Interviewer: How does a small helical protein grip a surface that mixes acidic loops, exposed aromatic rings and scattered arginines? That is the problem posed by this site on a bacterial acetyltransferase, a ribosomal protein N-acetylase.

The target is: MTHRPIFDCLESGRLVLRRFTRTDVPALVRYRSEQEVARYQSWDAPYREMQARELVDAMQTRQPGEPGWFQFAIEERTSRALIGDLGLHLFEAEQAEIGYTLAREVWGRGYGSEAVGTLLNLVFGQLLVHRIIARTDPRNDRSARLLRRLGFRHEGRFLESYFDGEHWLDDDLYALLSREWLRHPA

The starting minibinder, 94 residues long, is: MSKFERLSPELRRRYRRRFDRSARRYRRPMEYQQRQRNPGPDRLSLAEQFAAAFRNFADEYDAYSDGGEISDAEFEELFRLALRRFAKEQFPRI

Computed backbone of the complex, before any changes:
């Protein structure tokens, strides 16, 4: 395939995965600033307005099928509230990395599995990716449980292999193959 | 124009030298991690990317507002915070 489709949005039963808009900035600042949400993520709390504006603006010119990270907004369909975001990084042909974040008030309701599962359908089904990875801090039990629930395999723990700018930390690698996902109900 | 660019030539040179010294300690870990996490074609220099990120970070935190003079301790703290943000944003995980 010489071209990948451009998406408008992706829908699940309760969620809409869409492009960020500038009106998302207040909610993005709010949920990313929650200490439990930020604990193992790629930012520190509090998440500042300028960081949110930069993210939203950067996403205006990117597509999920292009190299680099693309961040989807996760909107709850009924309330239309922004409740989180999903990251997709396409690297090397047919490989990708993912990330996710949910607002603290929506934890424990199956939204993580629903959102990530919807993204996996796009990535394996339309972008024809062969292998997807996720990297976690070993202490992030919530993410590990979600990944295992979706069928990801824990492939390794790499001691003191992640440099966060100050400390060397351990890093866990999870992976999922296209043929493994296609065997599971979406 | 950034607040850094409005500093006197003498202060700009001083802070560039300080930045370069602090960056040497962290450059190799960051470059190694870049190659491991992003093994594809050539990328912009990580040093150039961090220098730009640091300038934006300093402006965001209004680091040079008092006539542009800050102590070595204040500069090192600013550098530490900026590097931590940059590293986490460049090499995300969940």
């Amino acid at each position: 395939m010489t071209h990948r489709p451009i998406f408008d949005c992706l829908e699940s039963g309760r969620l809409v995965l869409r492009r960020f808009t500038r009106t998302d900035v207040p909610a993005l600042v709010r949920y990313r600033s929650e200490q439990e949400v930020a604990r193992y993520q790629s930012w520190d709390a509090p998440y500042r307005e300028m960081q949110a504006r930069e993210l939203v603006d950067a996403m205006q010119t990117r597509q999920p099928g292009e190299p680099g990270w693309f961040q989807f907004a996760i909107e709850e369909r009924t309330s239309r509230a922004l409740i989180g975001d999903l990251g997709l990084h396409l690297f090397e042909a047919e490989q990708a990395e993912i990330g996710y974040t949910l607002a603290r008030e929506v934890w424990g309701r199956g939204y993580g599995s629903e959102a990530v599962g919807t993204l996996l359908n796009l990535v394996f089904g339309q972008l024809l990716v062969h292998r997807i990875i996720a990297r976690t801090d070993p202490r992030n039990d919530r993410s590990a449980r979600l990944l295992r629930r979706l069928g990801f395999r824990h492939e390794g723990r790499f001691l003191e292999s992640y440099f966060d700018g100050e400390h060397w930390l351990d890093d866990d690698l999870y992976a999922l193959l296209s043929r493994e996902w296609l065997r599971h109900p979406a | 124009m950034s607040k850094f660019e409005r500093l006197s030539p003498e202060l700009r040179r001083r802070y560039r030298r300080r930045f370069d010294r602090s960056a040497r300690r962290y450059r190799r870990p960051m470059e190694y991690q870049q190659r491991q996490r992003n093994p594809g074609p050539d990328r912009l220099s990580l040093a150039e990317q961090f220098a730009a990120a640091f300038r934006n970070f300093a402006d965001e935190y209004d680091a040079y507002s008092d006539g542009g003079e800050i102590s070595d301790a204040e500069f090192e703290e600013l550098f530490r915070l900026a590097l931590r943000r940059f590293a986490k944003e460049q090499f995300p995980r969940i």

Designer: Every structure and outcome here is a computed prediction, untested by experiment. Each mutant is compared with the baseline, the best design up to that point.

Interviewer: Take R85->E, in the binder's third helix.

Designer: It is a large predicted loss. R85 rests against the target's Q51, near the like charge of target R48. Glutamate looks like a natural partner for that arginine, yet the mutant has no reliable modelled placement, so no new contacts can explain the result.

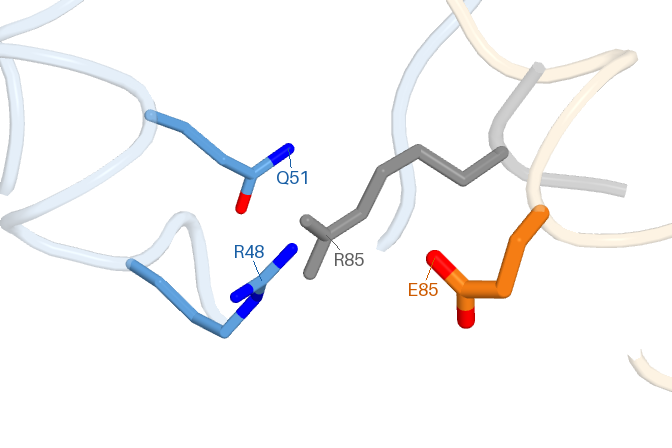
Binder R85->E near target R48 and Q51, with the old side chain gray, the new one orange and target residues blue. Dashes in these pictures mark polar contacts in a single prediction; some don't hold up in repeat predictions, and the text doesn't count them.

Interviewer: What about R13->E, in the first helix?

Designer: Predicted affinity rises, and this becomes the baseline. Neither residue touches the target consistently. Elsewhere, the binder loses some contact with target F163, M50 and R48, which doesn't explain a gain. The effect may be indirect, perhaps through easing the crowding of positive charge in this arginine-rich helix.

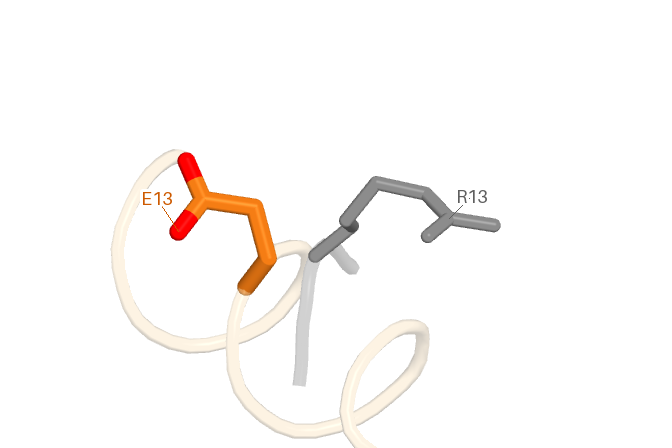
Binder R13->E, with the old binder laid onto the new pose and no target residue close enough to draw.

Interviewer: And E60->D in the second helix, with F91->L in the binder's tail?

Designer: The modelled interaction gets weaker, so neither is kept. The shorter acid at 60 retains the salt bridge to target R48. Leucine touches target Y162 but lacks the backbone hydrogen bond that binder F91 makes to it. That could matter, though the two mutations can't be separated.

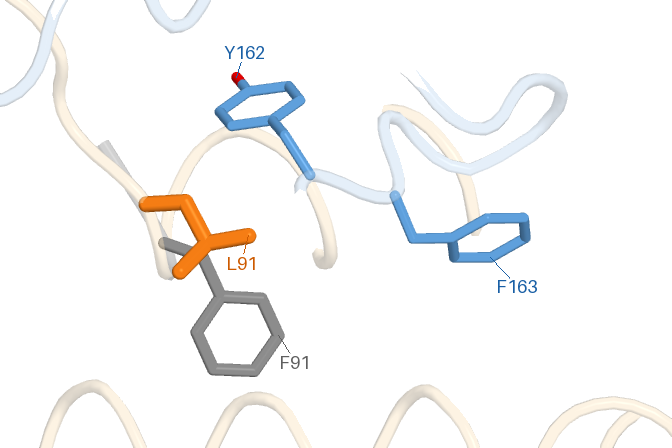
Binder F91->L beside target Y162 and F163.

Interviewer: How does A87->F fare, in the third helix?

Designer: It comes out far behind in the prediction. Alanine touches only target D164, whereas the ring also reaches F163 and G165. But binder E60 loses its salt bridge to target R48 and sits near the like charge of target E54, while binder E89 loses its hydrogen bond to target Q51. On this baseline, the added bulk seems to disturb contacts elsewhere.

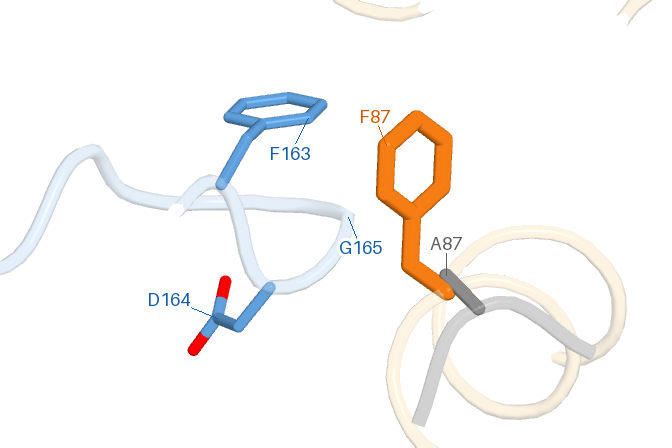
Binder A87->F beside target F163, D164 and G165.

Interviewer: What happens with P29->A, in the first helix?

Designer: It is predicted to be harmless, with no gain either, so proline stays. Both residues lie against the target's F163 and W168, suggesting that this aromatic patch doesn't specifically need the proline ring.

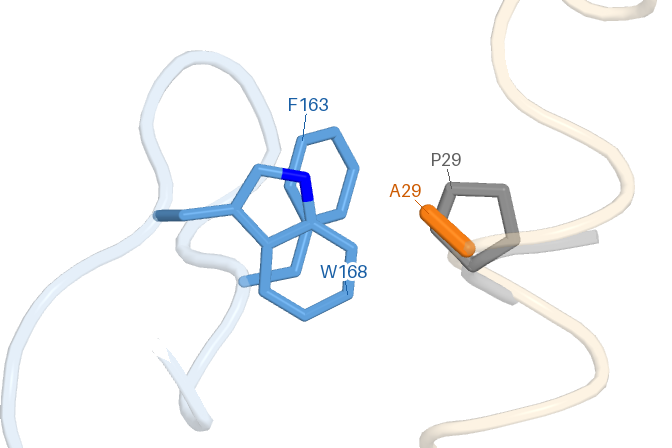
Binder P29->A beside target F163 and W168.

Interviewer: Further along that helix, R37->Y?

Designer: Predicted affinity falls, and arginine stays. R37 lies against target R135 and Y162 and forms a salt bridge with target D171. Tyrosine keeps those neighbours and hydrogen-bonds to target S161 and D171, but it is uncharged. The ion pair appears to be worth more, even with the positive R135 close by.

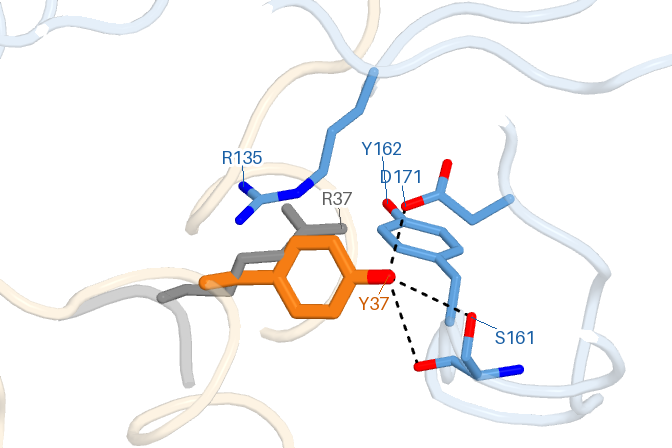
Binder R37->Y among target R135, S161, Y162 and D171.

Interviewer: Suppose P29->M comes with R80->H, in the third helix.

Designer: The pair is predicted to be very harmful and is dropped. In the baseline, P29 meets target F163 and W168, and R80 forms a salt bridge with target E166. Histidine, shorter and mostly neutral, would replace that bridge poorly. Still, the mutant settles into no dependable arrangement, and neither mutation can be singled out.

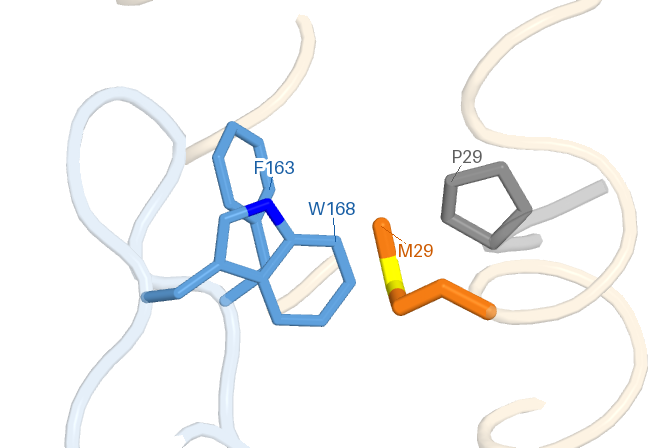
Binder P29->M near target F163 and W168.

Interviewer: What do E60->Y and the tail mutation P92->R do together?

Designer: They give a predicted gain, and both enter the baseline. Tyrosine gives up the salt bridge to target R48 and lies against that residue instead, a suitable pairing for an aromatic ring and a cation. Binder D59 takes over the bridge. At 92, arginine keeps proline's contact with target W69, reaches S42 and hydrogen-bonds to Q71. This mutant alone can't apportion the credit.

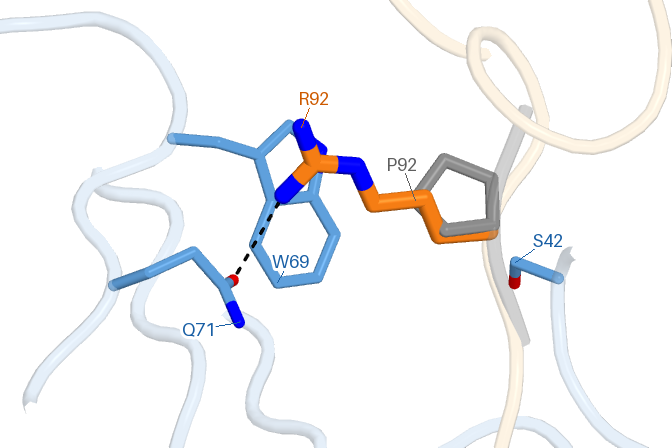
Binder P92->R beside target S42, W69 and Q71.

Interviewer: Consider D42->L, in a binder loop, with I94->D at the very end of the chain.

Designer: The prediction is essentially unchanged, and the baseline stands. Position 42 only grazes the target around G68 either way. I94 nestles against target G99, Y100 and L147. Aspartate gives those up but hydrogen-bonds to target N140 and S143 and keeps the backbone pairing with R135. Polar contacts may be compensating for the nonpolar ones lost.

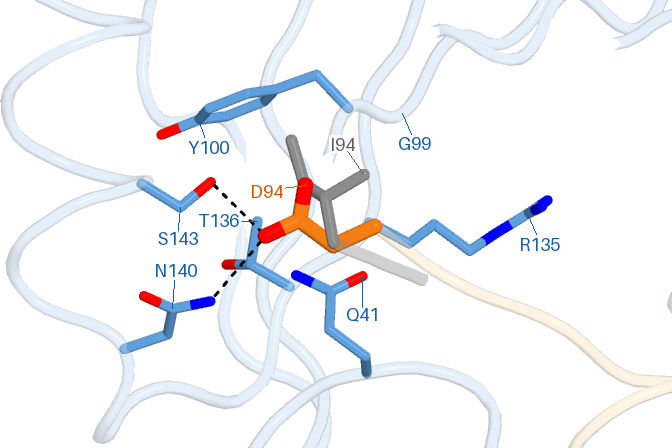
Binder I94->D among target Q41, G99, Y100, R135, T136, N140 and S143.

Interviewer: Back in the first helix, Q33->I?

Designer: Predicted affinity holds level, so glutamine remains. Q33 touches target Y162 and F163 and hydrogen-bonds to the F163 backbone. Isoleucine keeps only the contact with F163, so that hydrogen bond looks dispensable here.

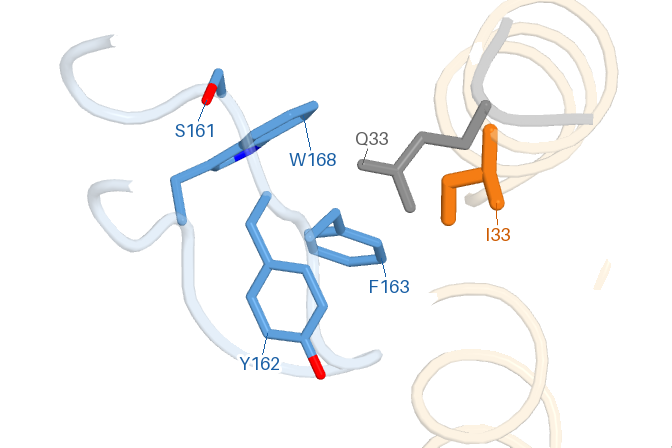
Binder Q33->I near target S161, Y162, F163 and W168.

Interviewer: What about R84->L in the third helix, with R93->Q in the tail?

Designer: The modelled interaction gets much weaker, and both arginines stay. R84 forms salt bridges with the target's D44, D164 and E166, and R93 with its D137 and D171. Neutral replacements can make none of these, a plausible cause, although the mutant's position on the target is too uncertain to inspect and the blame can't be divided.

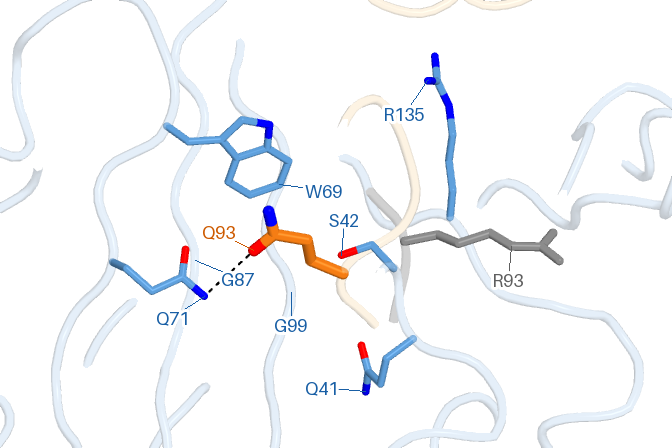
Binder R93->Q with target Q41, S42, W69, Q71, G87, G99 and R135.

Interviewer: And R85->F?

Designer: That is a large predicted loss, so it is discarded. The ring keeps arginine's contact with target Q51 and adds W43, but the hydrogen bonds from binder E89 to target Q51 and from binder F91 to target Y162 disappear. With glutamate also faring badly, position 85 seems to favor arginine despite the nearby target R48, for reasons its own contacts don't show.

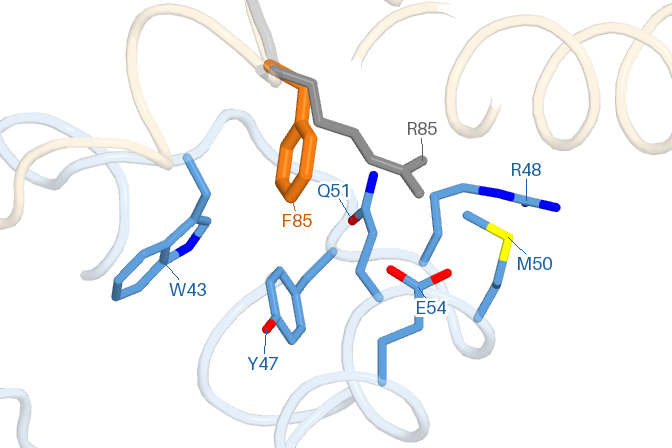
Binder R85->F near target W43, Y47, R48, M50, Q51 and E54.

Interviewer: What does the reversal R92->P do?

Designer: It makes no real difference in the prediction, and arginine is retained. Proline still touches target W69, without the S42 contact or the hydrogen bond to Q71. Since those are expendable, the earlier paired gain probably owes more to E60->Y.

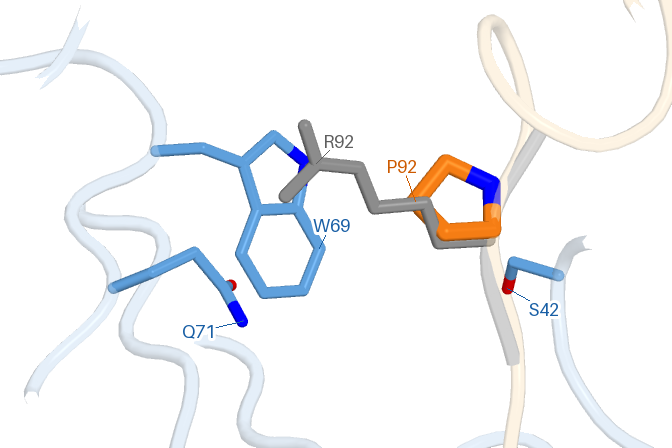
Binder R92->P beside target S42, W69 and Q71.

Interviewer: How about D59->F, in the second helix?

Designer: This mutant comes out behind in the prediction and is set aside. Phenylalanine touches target R48, M50 and Q51, but it sacrifices aspartate's salt bridge to R48, and binder Y60 loses hold of that arginine too. An acid beside a ring seems to suit R48 better than two rings do.

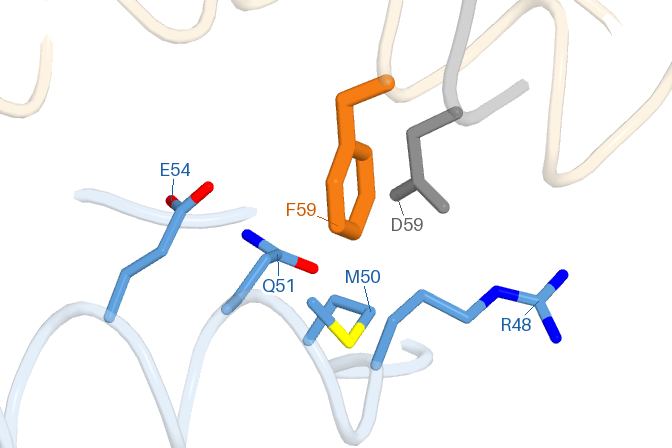
Binder D59->F near target R48, M50, Q51 and E54.

Interviewer: What if P29->R is combined with A87->F?

Designer: Predicted affinity rises sharply, and both join the baseline. R29 lies against target F163 and W168, as proline does, but offers a cation to their rings. F87 extends alanine's contact with target D164 to F163 and G165. The binder's loop also gains contacts, P39 with target F91 and D42 with target G68.

A87->F alone is a large predicted loss on the earlier baseline, with the same local contacts. Here it has R29 as a partner, and Y60 and R92 are also present. The E60 salt bridge it previously disrupted is no longer there to lose. Context evidently matters, and neither mutation earns the credit alone.

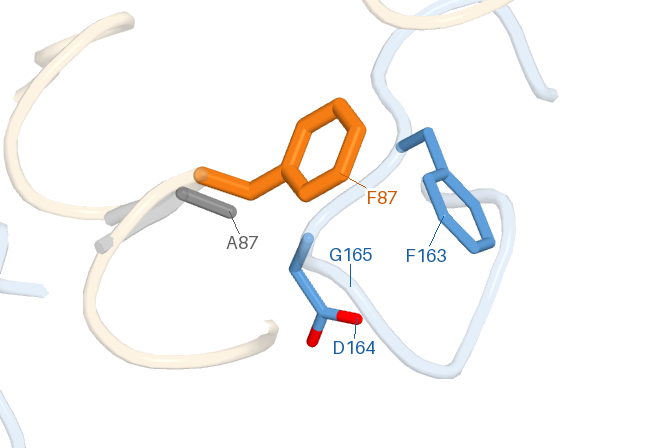
Binder A87->F with target F163, D164 and G165.

Interviewer: And I94->D by itself, on this baseline?

Designer: The prediction is neutral, so isoleucine stays. Aspartate loses the contact with target L147, hydrogen-bonds to the Y100 backbone, and pairs its own backbone with those of target R135 and D137. The R135 pairing survives in both aspartate mutants, suggesting that the main chain matters more here than the side chain.

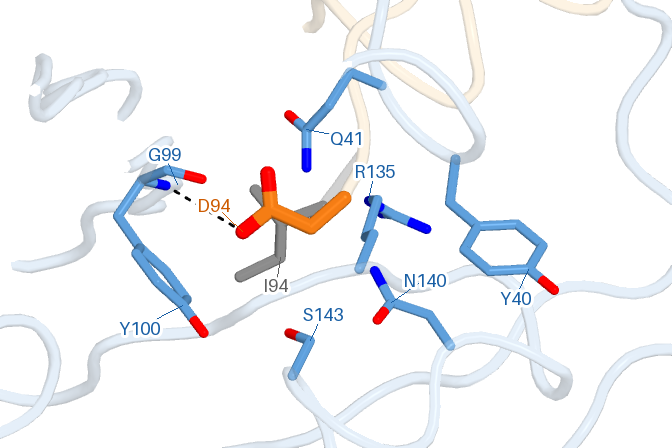
Binder I94->D among target Y40, Q41, G99, Y100, R135, N140 and S143.

Interviewer: Next door, R93->E?

Designer: It is predicted to be harmful and isn't kept. Glutamate still lies along target R135, T136 and D137 and hydrogen-bonds to Y162. However, arginine's salt bridges to target D137 and D171 are gone, and a negative charge now sits near D171. This acidic pocket appears to want a cation.

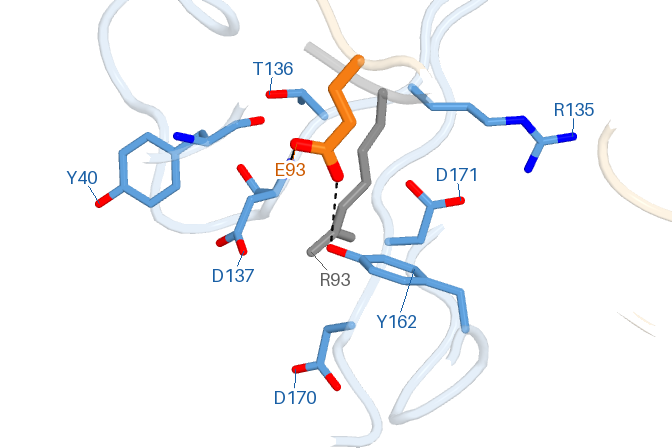
Binder R93->E among target Y40, R135, T136, D137, Y162, D170 and D171.

Interviewer: What about R29->A with R37->H?

Designer: The modelled interaction weakens, and the baseline is unchanged. Alanine still touches target F163 and W168. Histidine keeps contact with target R135 but loses Y162 and the salt bridge to D171. That echoes the tyrosine result at 37, though removing R29 may also contribute.

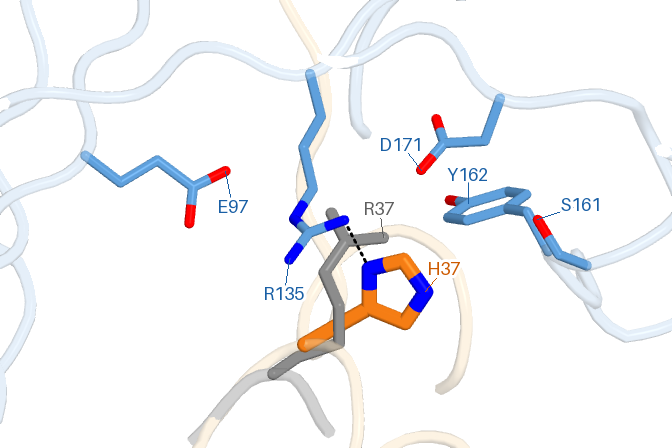
Binder R37->H near target E97, R135, S161, Y162 and D171.

Interviewer: Which design comes out best overall?

Designer: The one carrying R13->E, P29->R, E60->Y, A87->F and P92->R. It is far ahead of the start in the prediction, with a confidently modelled interface.

Its sequence is: MSKFERLSPELRERYRRRFDRSARRYRRRMEYQQRQRNPGPDRLSLAEQFAAAFRNFADYYDAYSDGGEISDAEFEELFRLALRRFFKEQFRRI

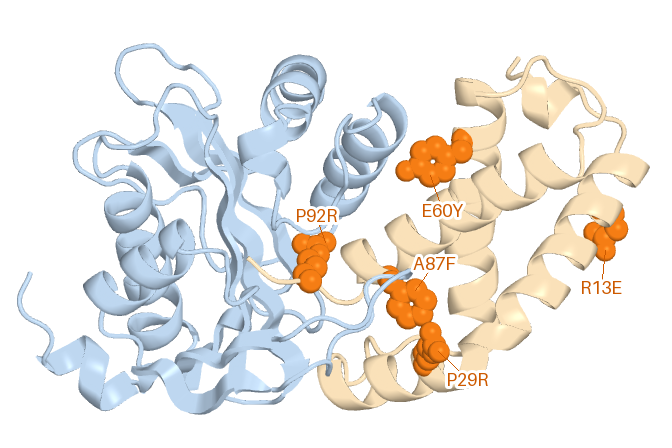
The whole final complex, with the target pale blue, the binder pale orange and side chains that differ from the start as orange spheres.

Interviewer: So what does this target want from a binder?

Designer: The predictions favor positive charge facing its acidic residues: binder R37 and R93 at target D171, with R93 also reaching D137. Binder R80, R84 and K88 serve the target's D44, D164 and E166, though none is tested alone. Target R48 is best met by an acid at binder 59 and an aromatic ring at 60. Around target F163, the favored combination is R29 with F87. Binder positions 33, 92 and 94 tolerate the substitutions tried, with 94 keeping its backbone pairing to target R135.

The predictions argue against replacing the arginines at binder 37, 85 and 93, trading the acid at 59 for a ring, or assuming that bulk at 87 helps by itself. Extra contact often fails to pay when a salt bridge or hydrogen bond is lost along the way.